The target was a ketosteroid isomerase-like protein from Povalibacter, possibly a single domain of the full protein. Its binding site lay mainly across a set of strands, where hydrophobic side chains sat among charged and polar ones, with a helical segment and loops completing the surface.

Target sequence: MTQSCSAAEVTAVVSGLEGHQDFLLAAQSFYAQDIVWVAPARGIRVVGREAVIAHQQREAASMWNPEFTFLRRSNNERQIIDEFAVRFVCTGNTIDSAPVRNGDLVELKRLRILEVQSGRVVHETCIENWTVLETVE

Starting design, an 85-residue minibinder: MSRRERRRLRRELRKELWRLGVKAMRRIFRRNGVSEEDKPILIRIFKALFDEYFQLKGIRTLEDAERVAVELAERFEELVRRHLA

Predicted starting complex, target first:
């Protein structure tokens, strides 16, 4: 696969991905080396392709039995804006500053903004809304 | 404070944050020359950011709502500028 893709090519790759693990594997190819990833309200900023992928893998380690639901995509030549939900049982403490506890059944809604420049994603903003559906005490 | 009183206060704080947030959003659209074509997606982004900030930023008083409204506006304007760049 080429090192560089247009926004349409990035959109096609991201559209074909059915889960978080597929997204992260493909991200090796479509993230810019110096990508910036932010989660604004949690106050998290991560820089660099390897660091961003590792951060997201670390968070996924606390997501037991995740079920993804795609909600909506909006895009143009420079941005891909995805809305999706993931339902999971939280099984660890690797999701920093999240309002959930170990054992919670959680629904996380994300609006993910991918900015594309020269065929690579250079910035990702992840706007998050957390719902605890069930808690285990 | 009773559970009923806490729920009423939280609704009031949400209404105030929303009022301040929408006022800021309109100012940001005007200041940045946002086209009618771009407004629908930016409003969707604003609503998501509003919900996130209301959930996570620890709003217990009207003073908190005012402080968080400033933070929300600053972040939203960054997102608007990135969208338009």
């Amino acid at each position: 696969m080429t090192q560089s893709c247009s926004a349409a090519e990035v959109t096609a790759v991201v559209s074909g991905l059915e889960g978080h693990q597929d997204f992260l594997l493909a991200a090796q190819s479509f993230y810019a080396q110096d990508i910036v990833w932010v989660a604004p309200a949690r106050g998290i900023r991560v820089v660099g392709r390897e660091a961003v992928i590792a951060h997201q893998q670390r968070e996924a380690a606390s997501m037991w039995n995740p079920e993804f639901t795609f909600l909506r995509r909006s895009n143009n030549e420079r941005q891909i804006i995805d809305e999706f939900a993931v339902r999971f049982v939280c099984t660890g403490n690797t999701i920093d500053s999240a309002p959930v506890r170990n054992g919670d059944l959680v629904e996380l809604k994300r609006l993910r903004i991918l900015e594309v420049q020269s065929g690579r994603v250079v910035h990702e903003t992840c706007i998050e809304n957390w719902t605890v559906l069930e808690t285990v005490e | 404070m009773s559970r009923r009183e806490r729920r009423r206060l939280r609704r009031e704080l949400r209404k105030e944050l929303w009022r301040l947030g929408v006022k800021a959003m309109r100012r940001i659209f005007r200041r940045n020359g946002v086209s009618e074509e771009d407004k629908p997606i930016l409003i969707r982004i604003f609503k998501a950011l509003f919900d996130e900030y209301f959930q996570l930023k620890g709003i217990r008083t009207l003073e908190d709502a005012e402080r968080v409204a400033v933070e929300l506006a600053e972040r939203f304007e960054e997102l608007v500028r990135r969208h338009l760049a």

Every structure and outcome described here was computed, and none was measured at the bench.

The binder's second helix lay along the strands. Its I41 met target S74 and I81, its R44 formed a salt bridge with target E83, and its I45, A48 and L49 covered target L111, I113 and I127. Farther along, binder residues 52 to 57 reached target A41, P99, E128 and W130. The third helix touched target P40, T125, E115, H123 and the region around Q79. Each candidate carried one replacement in the binder and was compared with the template, the best design up to that point.

R27->E left predicted binding about where it was. Position 27, in the first helix, had no steady contact with the target as either arginine or glutamate. A hydrogen bond appeared elsewhere, between binder R44 and target S74, but brought no clear benefit, and the starting design remained the template.

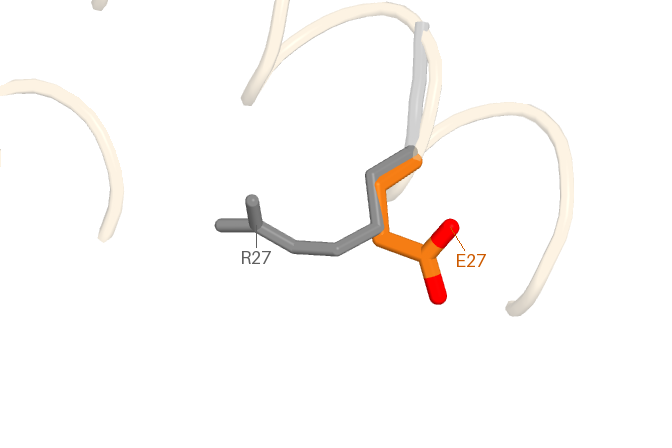
R27->E, with the old side chain in gray and the new one in orange; target residues, blue in these close-ups, are too distant to appear here. Dashes in these pictures mark polar contacts in a single prediction; only those that persist from model to model count as bonds in the text.

With S2->G, computed binding was again essentially unchanged. Neither residue engaged the target from this loop at the start of the chain, so the loss of the hydroxyl removed nothing from the interface. Binder L49 picked up a contact with target P40, but the replacement was not kept.

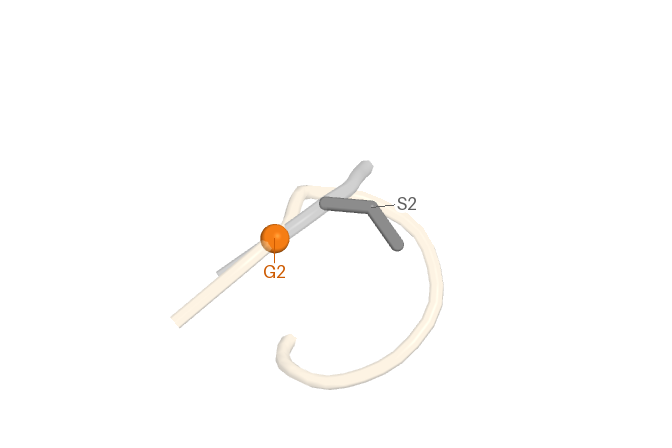
S2->G, with no target residue near enough to be drawn.

A48->M produced neither a predicted gain nor a loss. In the second helix, alanine had rested against target L111, and methionine kept that contact while extending to I127. The position evidently had room for a longer, flexible, nonpolar side chain, although filling it earned nothing. Alanine stayed.

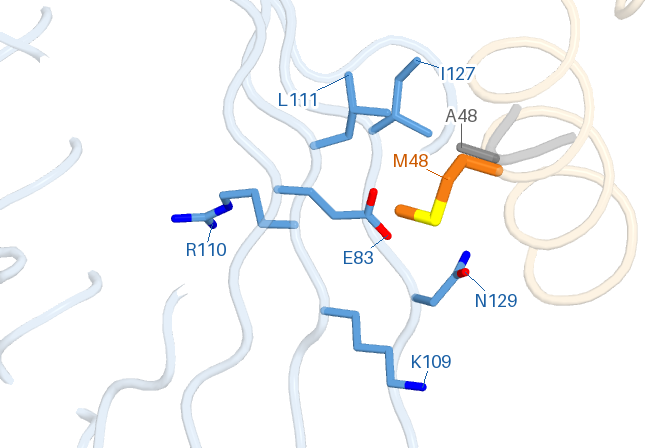
A48->M beside target E83, K109, R110, L111, I127 and N129.

The H83->Y candidate was about as good a predicted binder as the template. Histidine, late in the third helix, had lain against target Q79 and hydrogen-bonded to it. Tyrosine gave up that bond but touched both Q79 and I81, and the backbone hydrogen bond to target R78 survived. Binder R82 also gained a backbone hydrogen bond to Q79. These exchanges may have balanced out, and histidine was retained.

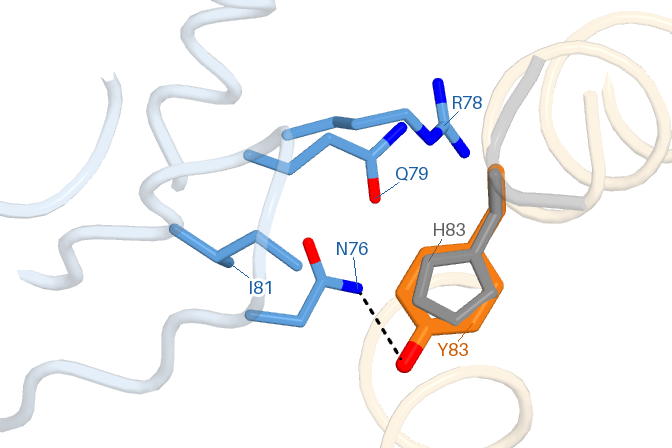
H83->Y with target N76, R78, Q79 and I81.

A48->K brought a large predicted loss. Lysine still touched target L111, as alanine had, and added a salt bridge to target E83, while binder R44 gained a hydrogen bond to target S74. However, binder I45 lost its contact with L111. Since the similarly long methionine had been tolerated, charge was a likelier culprit than size. Placing an ammonium group beside a hydrophobic patch can cost more in lost hydration than a salt bridge repays.

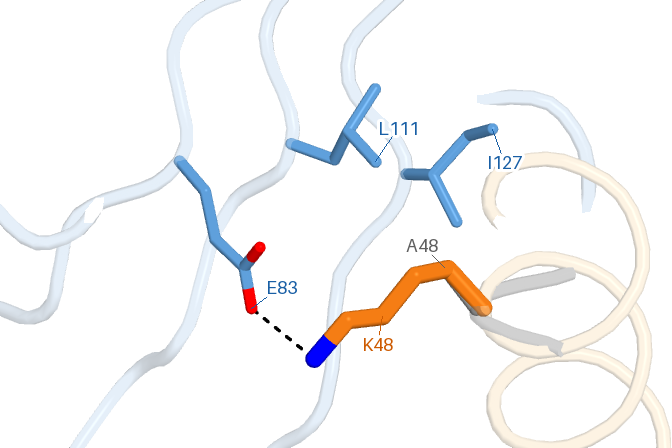
A48->K near target E83, L111 and I127.

Computed binding went down sharply with E52->Y. The glutamate, in the second helix, had fitted against target A41, I127 and E128 and hydrogen-bonded to the backbone of E128, despite lying near that residue's own negative charge. With tyrosine, the binder could not be placed reliably on the target, so no new contacts could be read. A rigid aromatic ring may have been too bulky for this close approach to the strand.

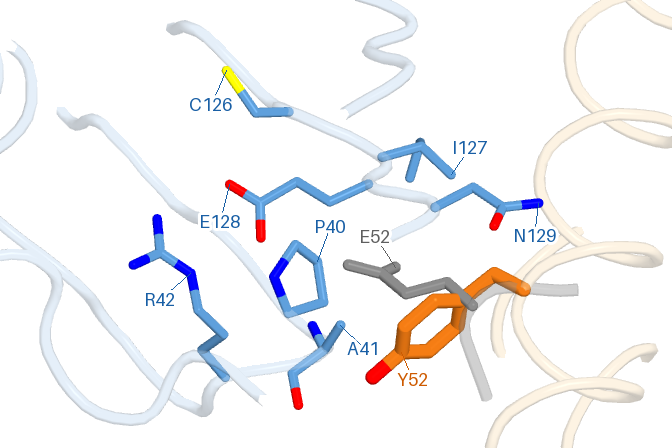
E52->Y amid target P40, A41, R42, C126, I127, E128 and N129.

R26->E gave a better predicted binder. Neither side chain at this first-helix position held a steady contact with the target. Elsewhere, binder R82 lost its backbone hydrogen bond to target R78 and its close packing with E115, though the salt bridge to E115 remained. The contacts therefore did not explain the gain. Reversing a charge in this arginine-rich helix might have eased repulsion within the binder, but that is conjecture. This candidate became the template.

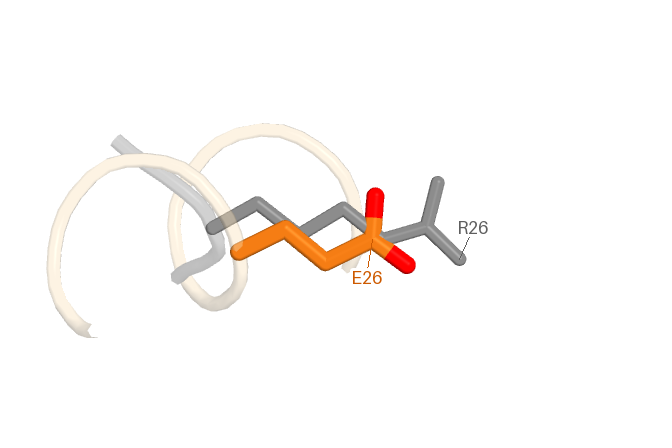
R26->E, which has no target residue close enough to show.

L49->R made a far poorer predicted binder. Leucine had sat in the middle of the second helix against target I127, one aliphatic side chain shielding another from water. The arginine candidate yielded no dependable binding arrangement. A guanidinium group needs water or polar partners, and the isoleucine surface probably offered it neither.

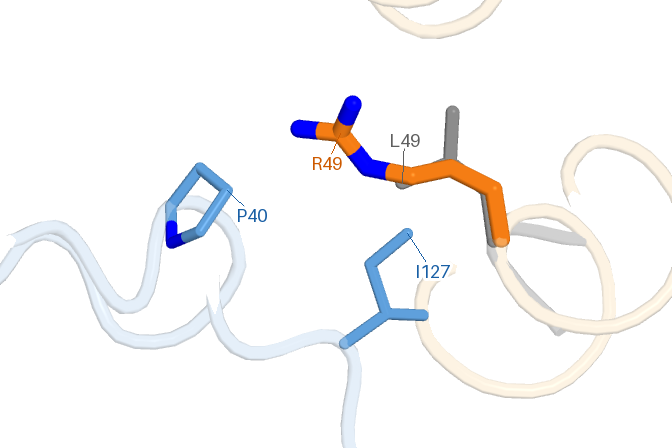
L49->R next to target P40 and I127.

For I45->D, the predicted loss was also severe. Isoleucine, one helical turn before position 49, had nestled against target L111 and I113. With aspartate, the position of the binder became uncertain. The short, charged side chain presumably could not supply the same nonpolar surface and would have been costly to bury. The template kept both I45 and L49.

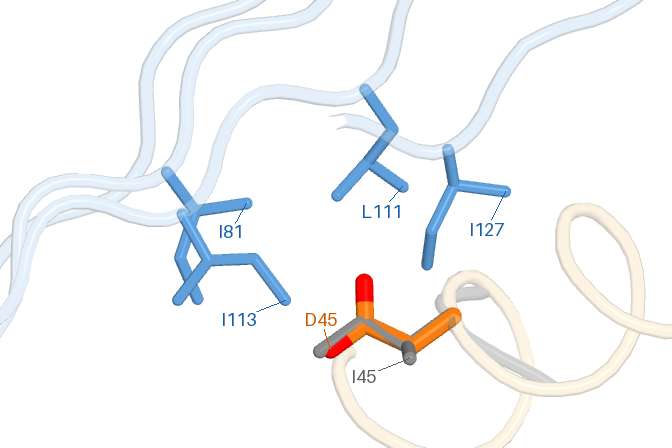
I45->D laid onto the earlier design's pose, with target I81, L111, I113 and I127.

L56->R lowered computed binding. At the end of the second helix, leucine had made firm contact with target A41 and P99, whereas arginine only grazed those residues and R42, S97 and W130. Binder Y53 and K57 both lost contact with target A41, and binder R44 packed less closely with target E83. A new contact between binder I45 and target I81 did not compensate. The longer side chain seemed to unseat this end of the helix.

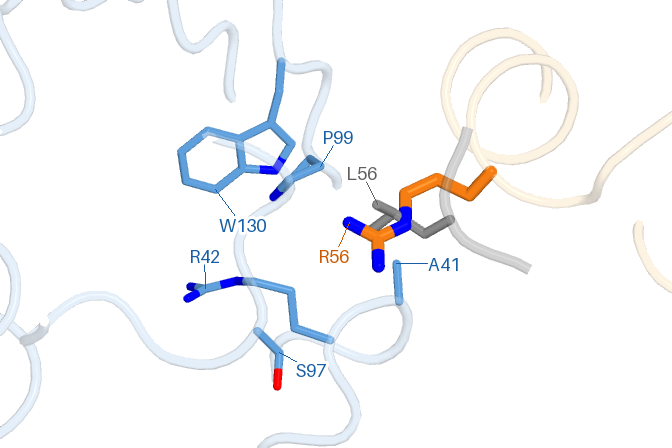
L56->R among target A41, R42, S97, P99 and W130.

A85->G made no appreciable difference to predicted binding. The binder's terminal residue only brushed target R78, with or without its methyl group. Binder R44 lost its close packing with target E83 here too, which suggested that this change alone mattered little. The replacement was not adopted.

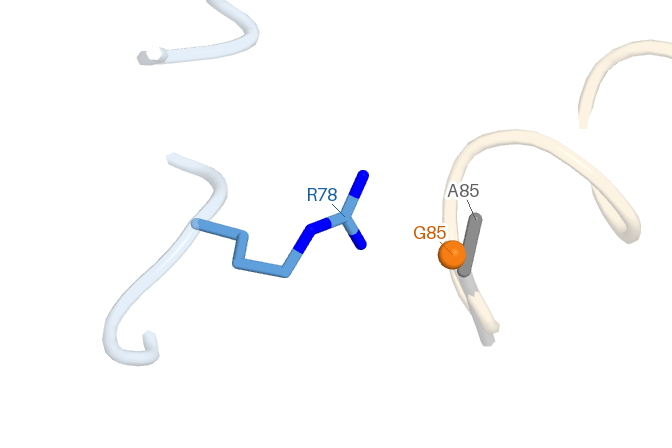
A85->G alongside target R78.

The L56->Y candidate was a poorer predicted binder than the template. Tyrosine kept leucine's contacts with target A41 and P99, added R42 and W130, and hydrogen-bonded to W130 and to the backbone of S97. Yet, as with arginine, binder Y53 and K57 came away from target A41, and the packing of binder R44 with target E83 was lost. Both larger side chains thus appeared to reach new partners at their neighbors' expense, so a residue that looked better connected did not make a better interface.

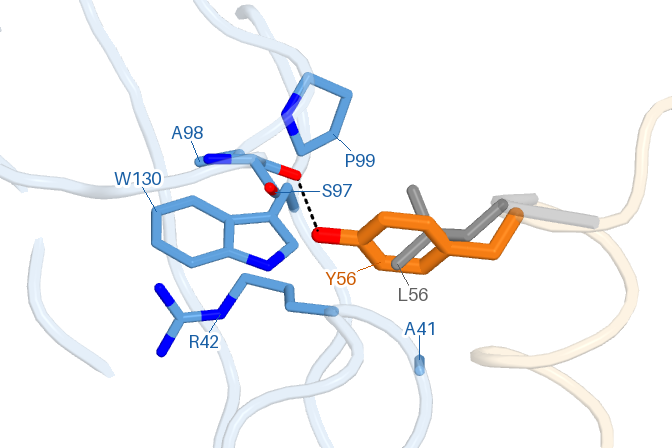
L56->Y with target A41, R42, S97, A98, P99 and W130.

With E52->R, computed binding fell steeply. On charge alone, arginine might have been expected to turn the repulsion from target E128 into an attraction. Instead, glutamate's contacts with target A41, I127 and E128 gave way to a complex that could not be modelled with confidence. Arginine and tyrosine differ in chemistry but both exceed glutamate in size, which pointed to crowding as their shared problem.

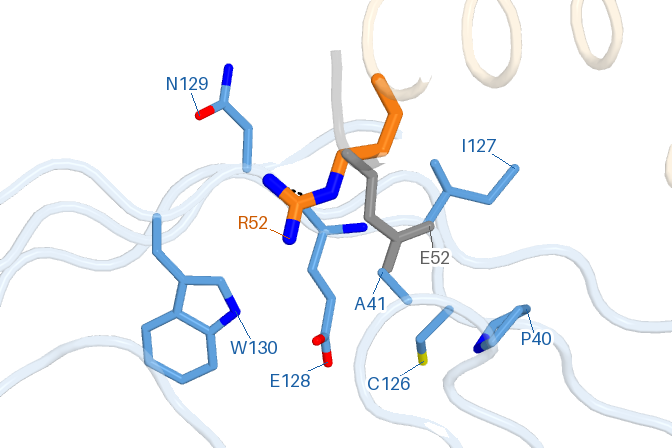
E52->R surrounded by target P40, A41, C126, I127, E128, N129 and W130.

L84->W resulted in a large predicted loss. Leucine, at the end of the third helix, had scarcely reached target R78, while tryptophan settled against Q79 and I81. Binder Q55, K57 and H83 gained interactions with target P99, A41 and Q79, respectively. At the same time, binder A48 left target L111, binder R75 left target P40, and binder R82 lost its hydrogen bond to target H123. Such widespread changes suggested that making room for the indole ring had shifted the whole binder. Leucine was kept.

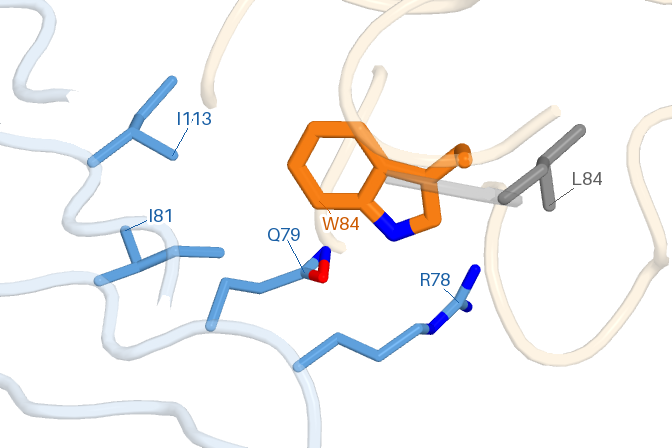
L84->W near target R78, Q79, I81 and I113.

R27->E, now made in the template carrying E26, left computed binding level. As before, neither residue at position 27 engaged the target steadily, and this candidate was set aside. The same charge reversal had helped one position earlier, so that benefit was unlikely to reflect net charge alone.

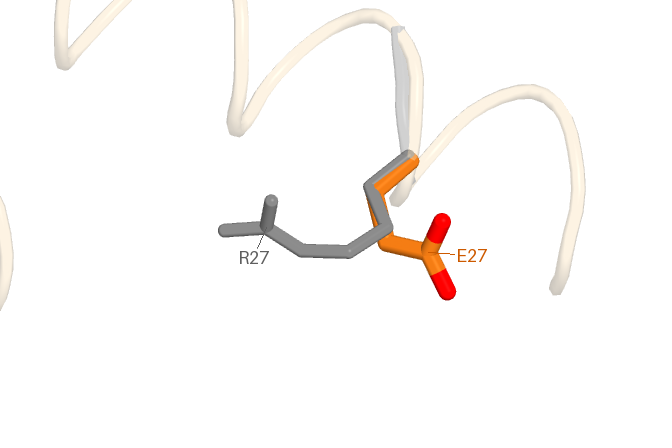
R27->E in the E26 template, with no target residue within drawing range.

E52->S produced a predicted gain. Serine gave up glutamate's packing with target A41, I127 and E128, but preserved the hydrogen bond to the E128 backbone and removed the close approach of like charges. Binder L56 also gained a contact with target W130. Together with the results for tyrosine and arginine, this suggested that the position suited a small polar residue able to bond to the strand without crowding it. The separate contributions of size and charge were not resolved. The replacement was carried forward.

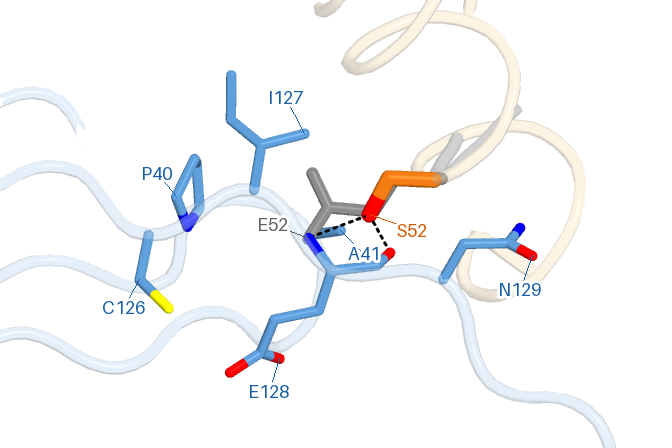
E52->S with target P40, A41, C126, I127, E128 and N129.

The best design overall was R26->E + E52->S, a far better predicted binder than the starting design, with a confidently modelled interface.

Final sequence: MSRRERRRLRRELRKELWRLGVKAMERIFRRNGVSEEDKPILIRIFKALFDSYFQLKGIRTLEDAERVAVELAERFEELVRRHLA

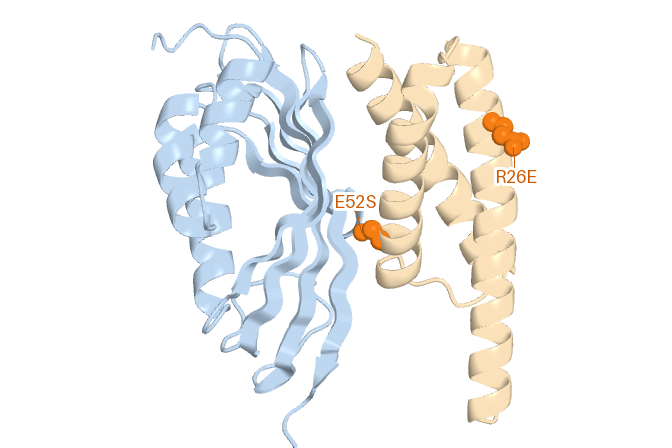
The whole final complex, with the target in pale blue, the binder in pale orange and the side chains that differ from the start as orange spheres.

For this target, the predictions favored a helix laying nonpolar side chains across L111, I113 and I127. Binder I45 and L49 supplied that surface, with alanine or methionine acceptable at 48, and each charged replacement tried at these positions caused a large predicted loss. Binder position 52 did best with a small, uncharged residue that hydrogen-bonded to the backbone of target E128. At binder position 56, leucine was preferred to arginine or tyrosine, fitting against target A41, P99 and W130 while leaving its neighbors in place.

Around this center, the final model retained binder I41 against target S74 and I81, binder Q55 hydrogen-bonded to target N129 and the W130 backbone, and salt bridges from binder R44 and R82 to target E83 and E115, although none of these binder positions was varied. Away from the interface, glutamate was favored at binder position 26 for reasons the contacts did not reveal. The features to avoid, as computed, were charge on the hydrophobic patch and extra bulk at binder positions 52, 56 and 84, even where the new side chain offered a salt bridge or additional contacts.